# A minibinder against 3-dehydroquinate dehydratase

The starting design was a 72-residue minibinder that paired its first strand with a strand of bacterial 3-dehydroquinate dehydratase and laid its second helix on the neighbouring surface.

Target sequence: MKIAIVNGPNMNLLGLRETGIYGTVTWKQIEDRLNKLAGEWQVDVLFFQSNHEGEIVDFIQQQLHALDGVVINPAGFSKTGYSILDALTAVGIPYVEVHMSNIFERGGWHAESIFFANAVGHVIGLKANVYELGLRGIMQHVKEQRTSISGKEWRTGAH

Starting design: QKSSYDGVIALFPKDDKAKLYSIAIQFGDEVVESKRPLSEKEAKKFAKKSAKKKGYSQKEAVKLLEYLLERQ

A model of the two together, with the target as the first chain:
Amino acid sequence: MKIAIVNGPNMNLLGLRETGIYGTVTWKQIEDRLNKLAGEWQVDVLFFQSNHEGEIVDFIQQQLHALDGVVINPAGFSKTGYSILDALTAVGIPYVEVHMSNIFERGGWHAESIFFANAVGHVIGLKANVYELGLRGIMQHVKEQRTSISGKEWRTGAH
Amino acid sequence: QKSSYDGVIALFPKDDKAKLYSIAIQFGDEVVESKRPLSEKEAKKFAKKSAKKKGYSQKEAVKLLEYLLERQ
């Protein structure tokens, strides 16, 4: 199973600026933690971040037939990244949308996302754990799609 | 400070016609997951009960879940 973690604009600055909002955790620390979990969960994880919409599109297209799922934080592209959305749709890769947001301190999360309707799941919260839950969620979705032919085995209560 | 919920909520639509969802909620290092797809009302009860059991704000956990549900 191969999952891409895709970040839009400015996510490379996490932990370097605006630490009062997002804390001091850097993107490198999140990658290291996700790589450790990927080893434990036996999943291949790719990381990609760009401030350029077209580079994210090209990355998704280059992964045609290689990726089983995507965890995406569109960031600044949440309202405008239609080319990224179209690439995900055209390639047919399932995705979970994640956002790091302190919705309680900002009077609520009011940002609309064009990715919301077609995502297989949504993860929101202040902490970097949005990526961990996003990764777990997309892995579970992919496993459910693969086992839909053999789905009777999961009904025996093996948890 | 435990007066505020500062964790993470995940919402996974499972049946668009029946409006059923799987829910995962993180409290500290612990993840609490729904055992079956839940209705909107059941999902709110799940978030409320889980937050109370873990010593977090029920209102804030439910408000975050309602925010995601309204986007569906």

All structures and effects on binding here are a model's predictions, plausible but never measured.

In the first strand, binder I9 and L11 formed backbone hydrogen bonds with target I124 and H122, while the side chains of V8, A10 and F12 pressed against the target. Binder L64 and L68, on the helix, covered target I103, F116 and I124. Salt bridges joined binder D6, K14 and E33 to target K127, E144 and R136, respectively. Each variant was built on the best design so far, called the current lead, and compared with it.

## The first strand and the second helix

A10L with F12T appeared to impair predicted binding. Binder A10 had rested on target V123 and L133, and F12 on V96, G121 and G137. The variant could not be placed reliably, so crowding by leucine and loss of the aromatic ring were only possible explanations.

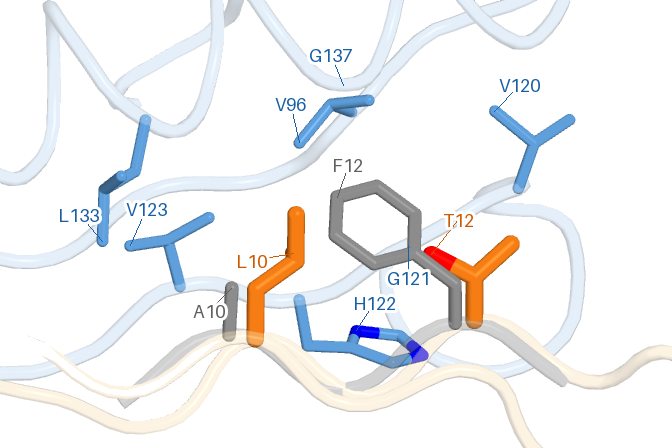
A10L and F12T overlaid on the earlier pose near target V96, V123, L133 and G137, with old side chains gray, new ones orange and target residues blue. Here and below, any dashes link polar atoms that lie close in one sampled model; the discussion ignores those that don't recur across predictions.

The K63F and L64V variant showed reduced binding in the model. Binder K63 had touched target F104, and L64 had reached I103 and I124. No dependable pose emerged, although the shorter valine may have fallen short of the two isoleucines.

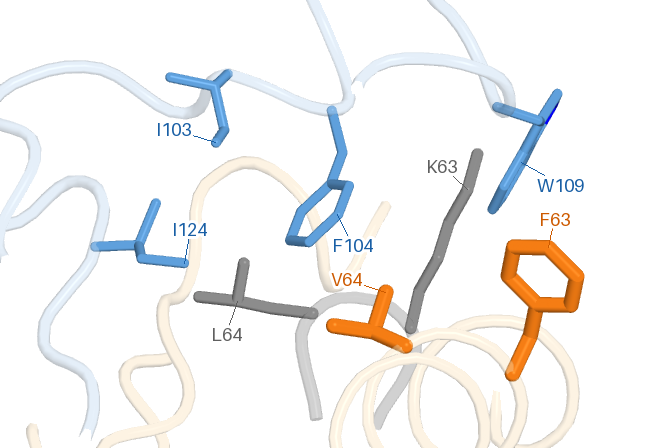
K63F and L64V beside target I103, F104 and I124.

Given A10L and F12W, the binder was expected to bind worse, and the starting design remained the current lead. It was unclear what became of the contacts with target V123, L133 and G137. Both a smaller and a larger residue 12 had now lost alongside A10L, which cast suspicion on the leucine without isolating it.

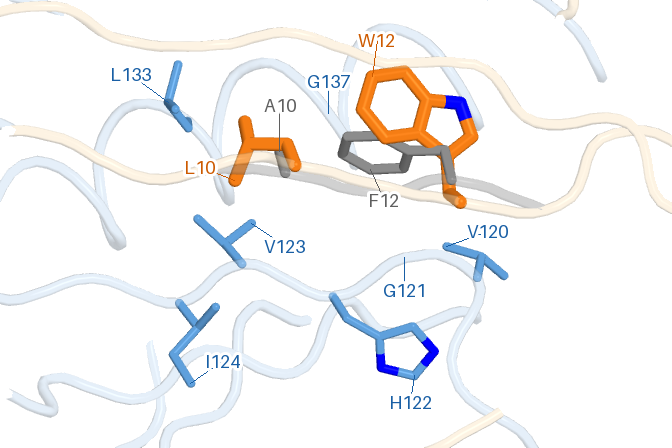
A10L and F12W overlaid on the earlier pose near target G121, V123, L133 and G137.

V8A was highly favorable for predicted binding and gave the new current lead. Valine had touched target G125, K127, N129, V130 and L133, whereas alanine kept only N129 and V130. Binder Y5 gained packing and a backbone hydrogen bond with target L126, and binder Q26 bonded to E132, although E60 left target F104. The branched valine had probably propped the chains apart, and a methyl group let the backbone pairing extend.

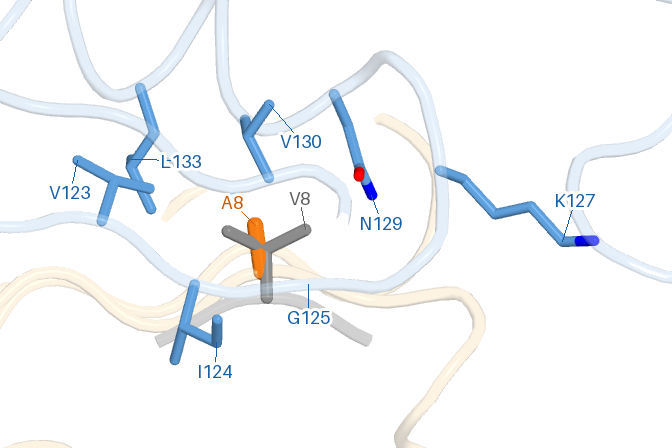
V8A among target G125, K127, N129, V130 and L133.

## The sheet and its flanking loops

Together, Y5N, I9V and Q26M appeared to improve modelled binding, and all were carried forward. Binder N5 still touched target L126 but lacked the backbone bond, and V9 preserved the pairing with I124. M26 gave up the hydrogen bond to target E132 and lay across N129, E132 and L133. Its flexible, nonpolar chain may have suited that helix surface, but its contribution was not isolated.

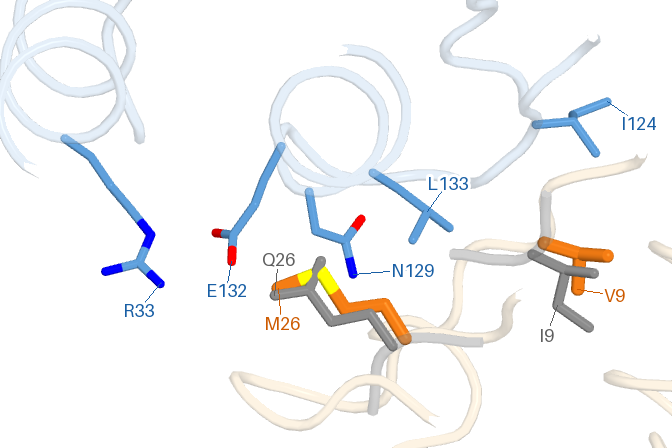
Q26M and I9V with target I124, N129, E132 and L133.

The L11F and Q72G variant showed greatly reduced predicted binding. Binder F11 kept its backbone bond and added packing against target F116 and H122, while G72 lost hold of F116. Elsewhere, binder N5, A10 and L64 lost contact with target L126, L133 and F104, respectively, suggesting that making room for the ring shifted the binder.

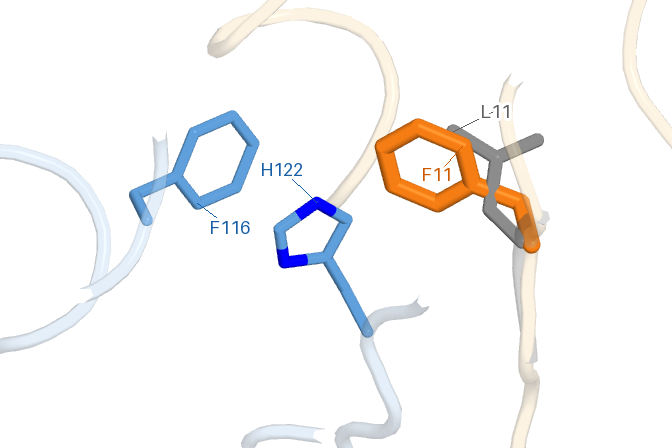
L11F next to target F116 and H122.

With A10W, M26S and Q72L, the binder was predicted to bind far worse. Binder A10 had fitted against target V123 and L133, M26 against N129, E132 and L133, and Q72 against F116. The new arrangement was too uncertain to read. Tryptophan plausibly overfilled the alanine site, and serine offered less packing surface than methionine.

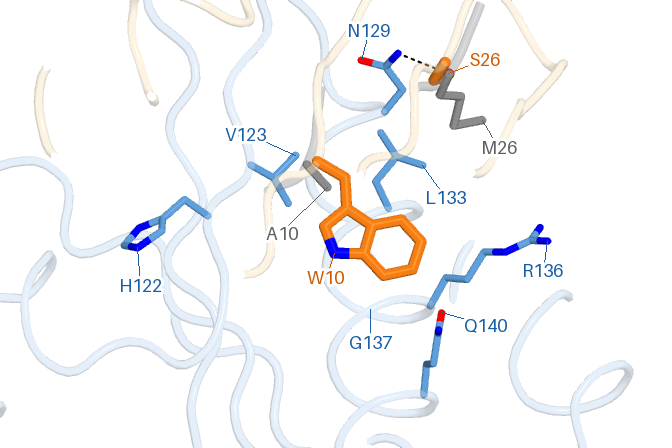
A10W and M26S near target V123, N129 and L133.

A10F with A24I was strongly unfavorable for computed binding. Binder F10 extended its reach to target V96, G121 and G137, and I24 engaged L133 and R136, but binder V31 lost L133. Added contact did not mean a better fit, perhaps because bulk at position 10 lifted the sheet.

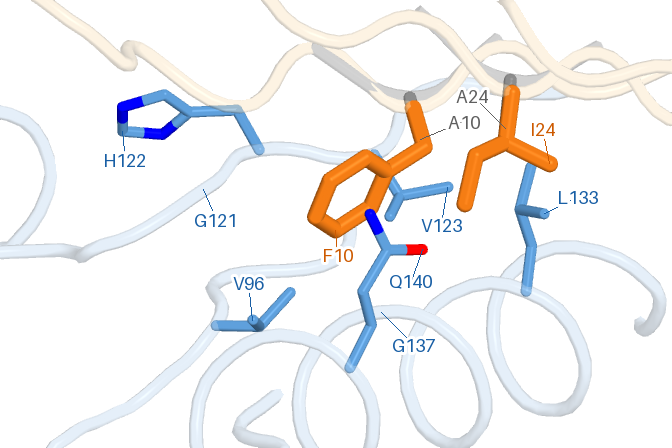
A10F and A24I facing target V96, V123, L133 and G137.

D29E and V31L appeared to have little effect on predicted binding and were not kept. Neither acid at binder position 29 made lasting contact with the target. L31 held target R136 but released L133, and binder G28 gained a backbone hydrogen bond to N129, so small gains and losses may have cancelled.

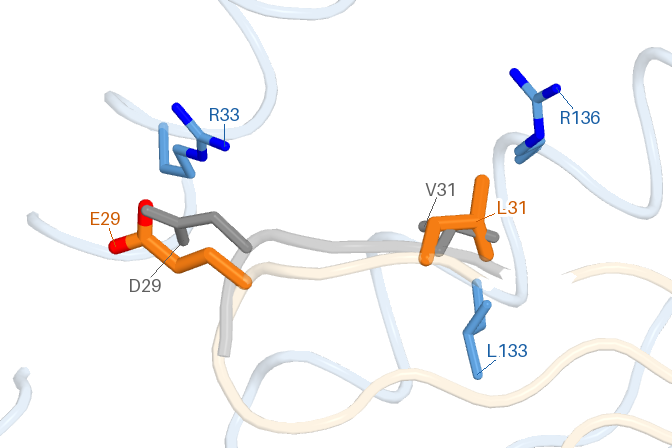
V31L and D29E with target R33, L133 and R136.

## The helix face and the strand edge

The Y67F variant showed essentially unchanged binding in the model, leaving the current lead in place. Removing the hydroxyl cost a hydrogen bond to the backbone of target A111, while the ring stayed on I103 and I124. That bond seemed to contribute little.

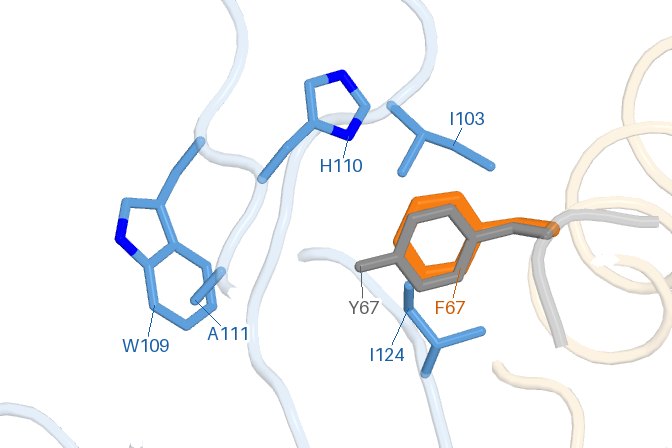
Y67F beside target I103, A111 and I124.

Given G7N, A8I and Q72V, the binder was expected to bind far worse. Binder G7 had only grazed the target, A8 had sat against N129 and V130, and Q72 against F116. The variant had no trustworthy placement, but the earlier gain from V8A made renewed bulk at position 8 a likely cause.

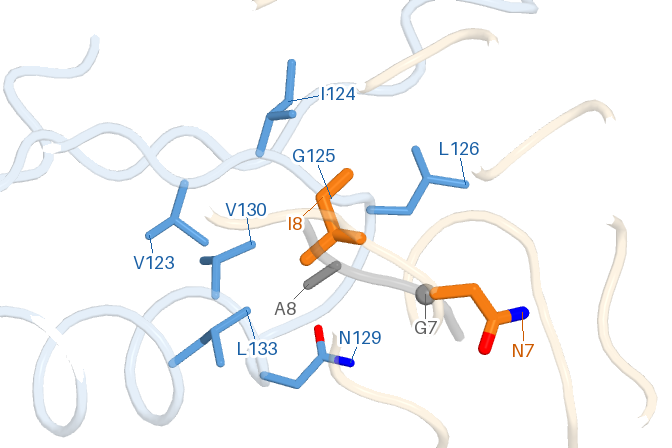
A8I and G7N overlaid on the earlier pose near target G125, L126, N129 and V130.

The combination of L11F, F12L and K63R was strongly unfavorable for predicted binding. Binder L12 retained target G121 and G137 but no longer reached V96 or V120. F11 added packing on target H122, and R63 touched F104 as lysine had. The smaller residue 12, the ring at 11 or both could have been responsible.

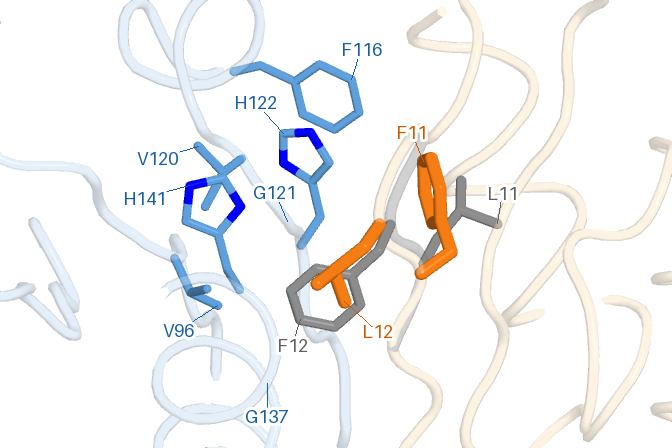
F12L and L11F among target V96, V120, G121, H122 and G137.

## The sheet against the target's helix and strand

G7I with A24W appeared to improve computed binding, and this variant became the current lead. Binder A24 had scarcely reached target L133, whereas W24 spread over L133, R136, G137 and Q140. I7 only brushed the target, as glycine had. Binder D6 regained its salt bridge with target K127, while F12 lost V96 and V120. The broad indole ring was the likelier source of the gain, although neither change was tried alone.

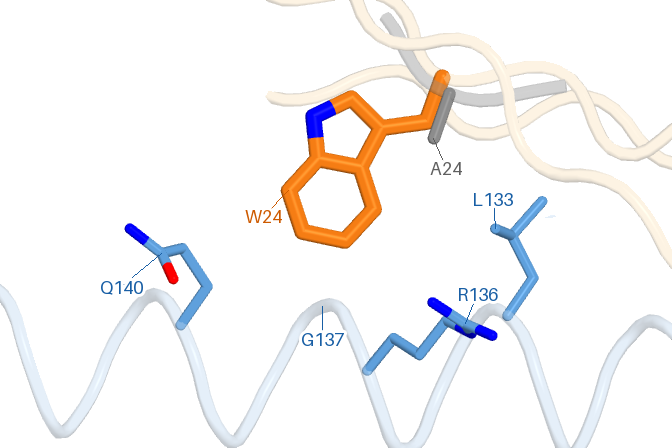
A24W against target L133, R136, G137 and Q140.

The A8V, L11W and Y67E variant showed sharply reduced predicted binding. Binder V8 added contact with target L133, W11 pressed on F116 and H122, and E67 kept I103 but lost I124. Binder D6 also lost a backbone hydrogen bond to target N129. Crowding along the strand and a charge on a nonpolar patch were both plausible penalties.

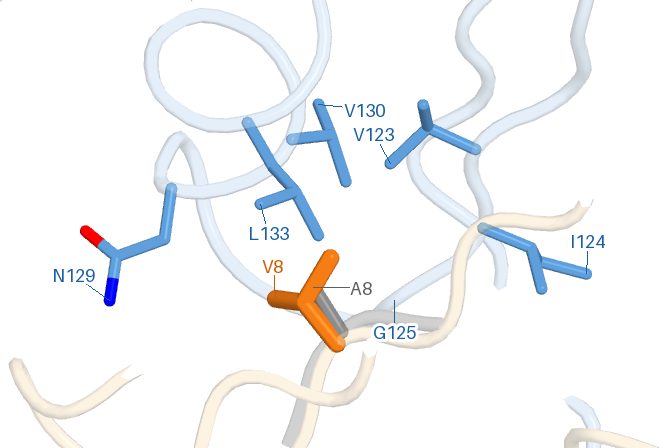
A8V near target N129, V130 and L133.

With L11S alone, the binder was expected to bind about as well as before, and the change was not retained. Serine made the same backbone hydrogen bond with target H122 as leucine. Position 11 therefore seemed to work through its main chain, with little need for a large side chain.

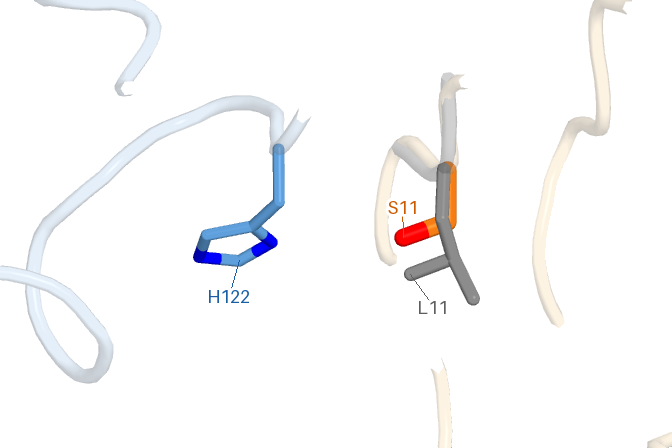
L11S opposite target H122.

## The end of the second helix

L68Y with R71L was unfavorable for modelled binding. Binder Y68 kept target H122 and I124, added F116 and V123, and hydrogen-bonded to the V123 backbone. L71 touched A111 and F116 as arginine had. Binder A8 lost target N129, perhaps reflecting a small displacement, but the contacts did not clearly explain the result.

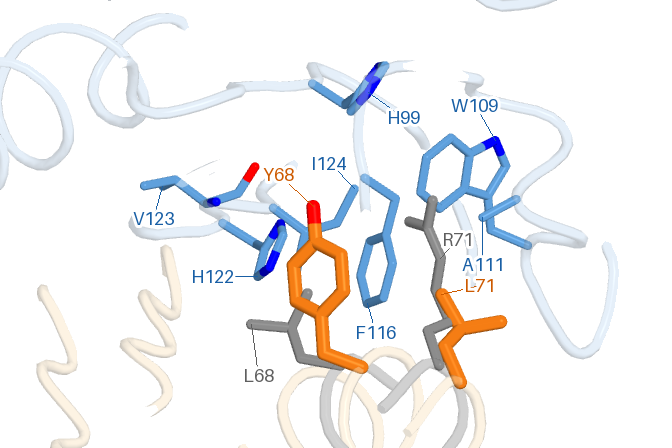
L68Y and R71L with target A111, F116, H122, V123 and I124.

Q72L appeared to leave predicted binding about the same and was not adopted. Leucine stayed on target F116 and also reached H122, to no evident benefit. This suggested that A10W or M26S had caused the earlier loss in the variant that included Q72L.

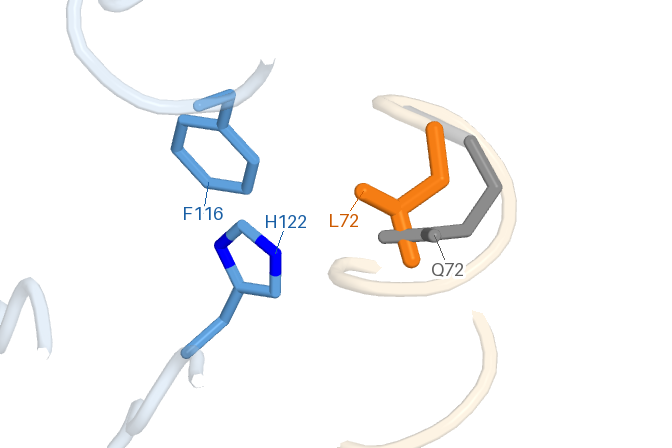
Q72L beside target F116 and H122.

## The interface as a whole

The best design carried Y5N, G7I, V8A, I9V, A24W and Q26M, and was predicted to bind far better than the start.

Final design: QKSSNDIAVALFPKDDKAKLYSIWIMFGDEVVESKRPLSEKEAKKFAKKSAKKKGYSQKEAVKLLEYLLERQ

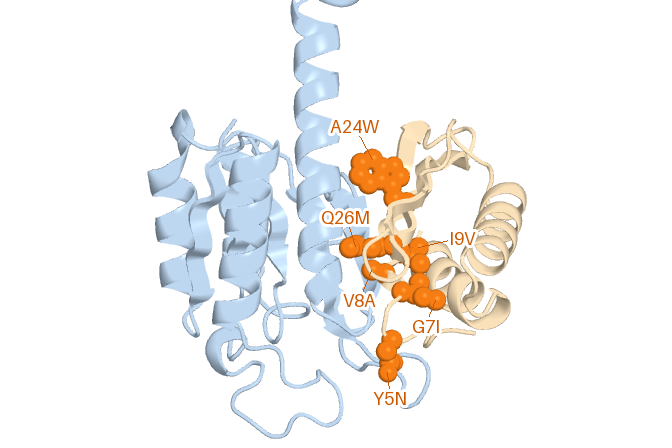
The final complex, with the target pale blue, the binder pale orange and side chains that differ from the start as orange spheres.

The predictions favored a binder strand lying close to the target, with positions 9 and 11 bonded through their backbones to target I124 and H122. Alanine at position 8, against target N129 and V130, was the clearest preference and the only gain traced to a single change. Alanine at 10 and phenylalanine at 12 also seemed worth keeping, although their replacements were only tried alongside other changes.

Larger side chains were favored on the binder's second strand, where tryptophan at 24 and methionine at 26, each part of an improved variant, covered the target helix around L133. On the binder's helix, the best design kept leucines at 64 and 68 and an aromatic ring at 67, its hydroxyl dispensable, over the patch formed by target I103, H122 and I124. Binder D6 and K14 supplied complementary charges for target K127 and E144.

The changes to avoid were branched residues at binder position 8 and, on the weaker evidence of combined changes, bulk at 10, aromatic rings at 11 or 68, and a negative charge at 67. In these predictions, the target wanted small side chains where the backbones came closest and broad, largely nonpolar ones where the sheet had to reach its helix.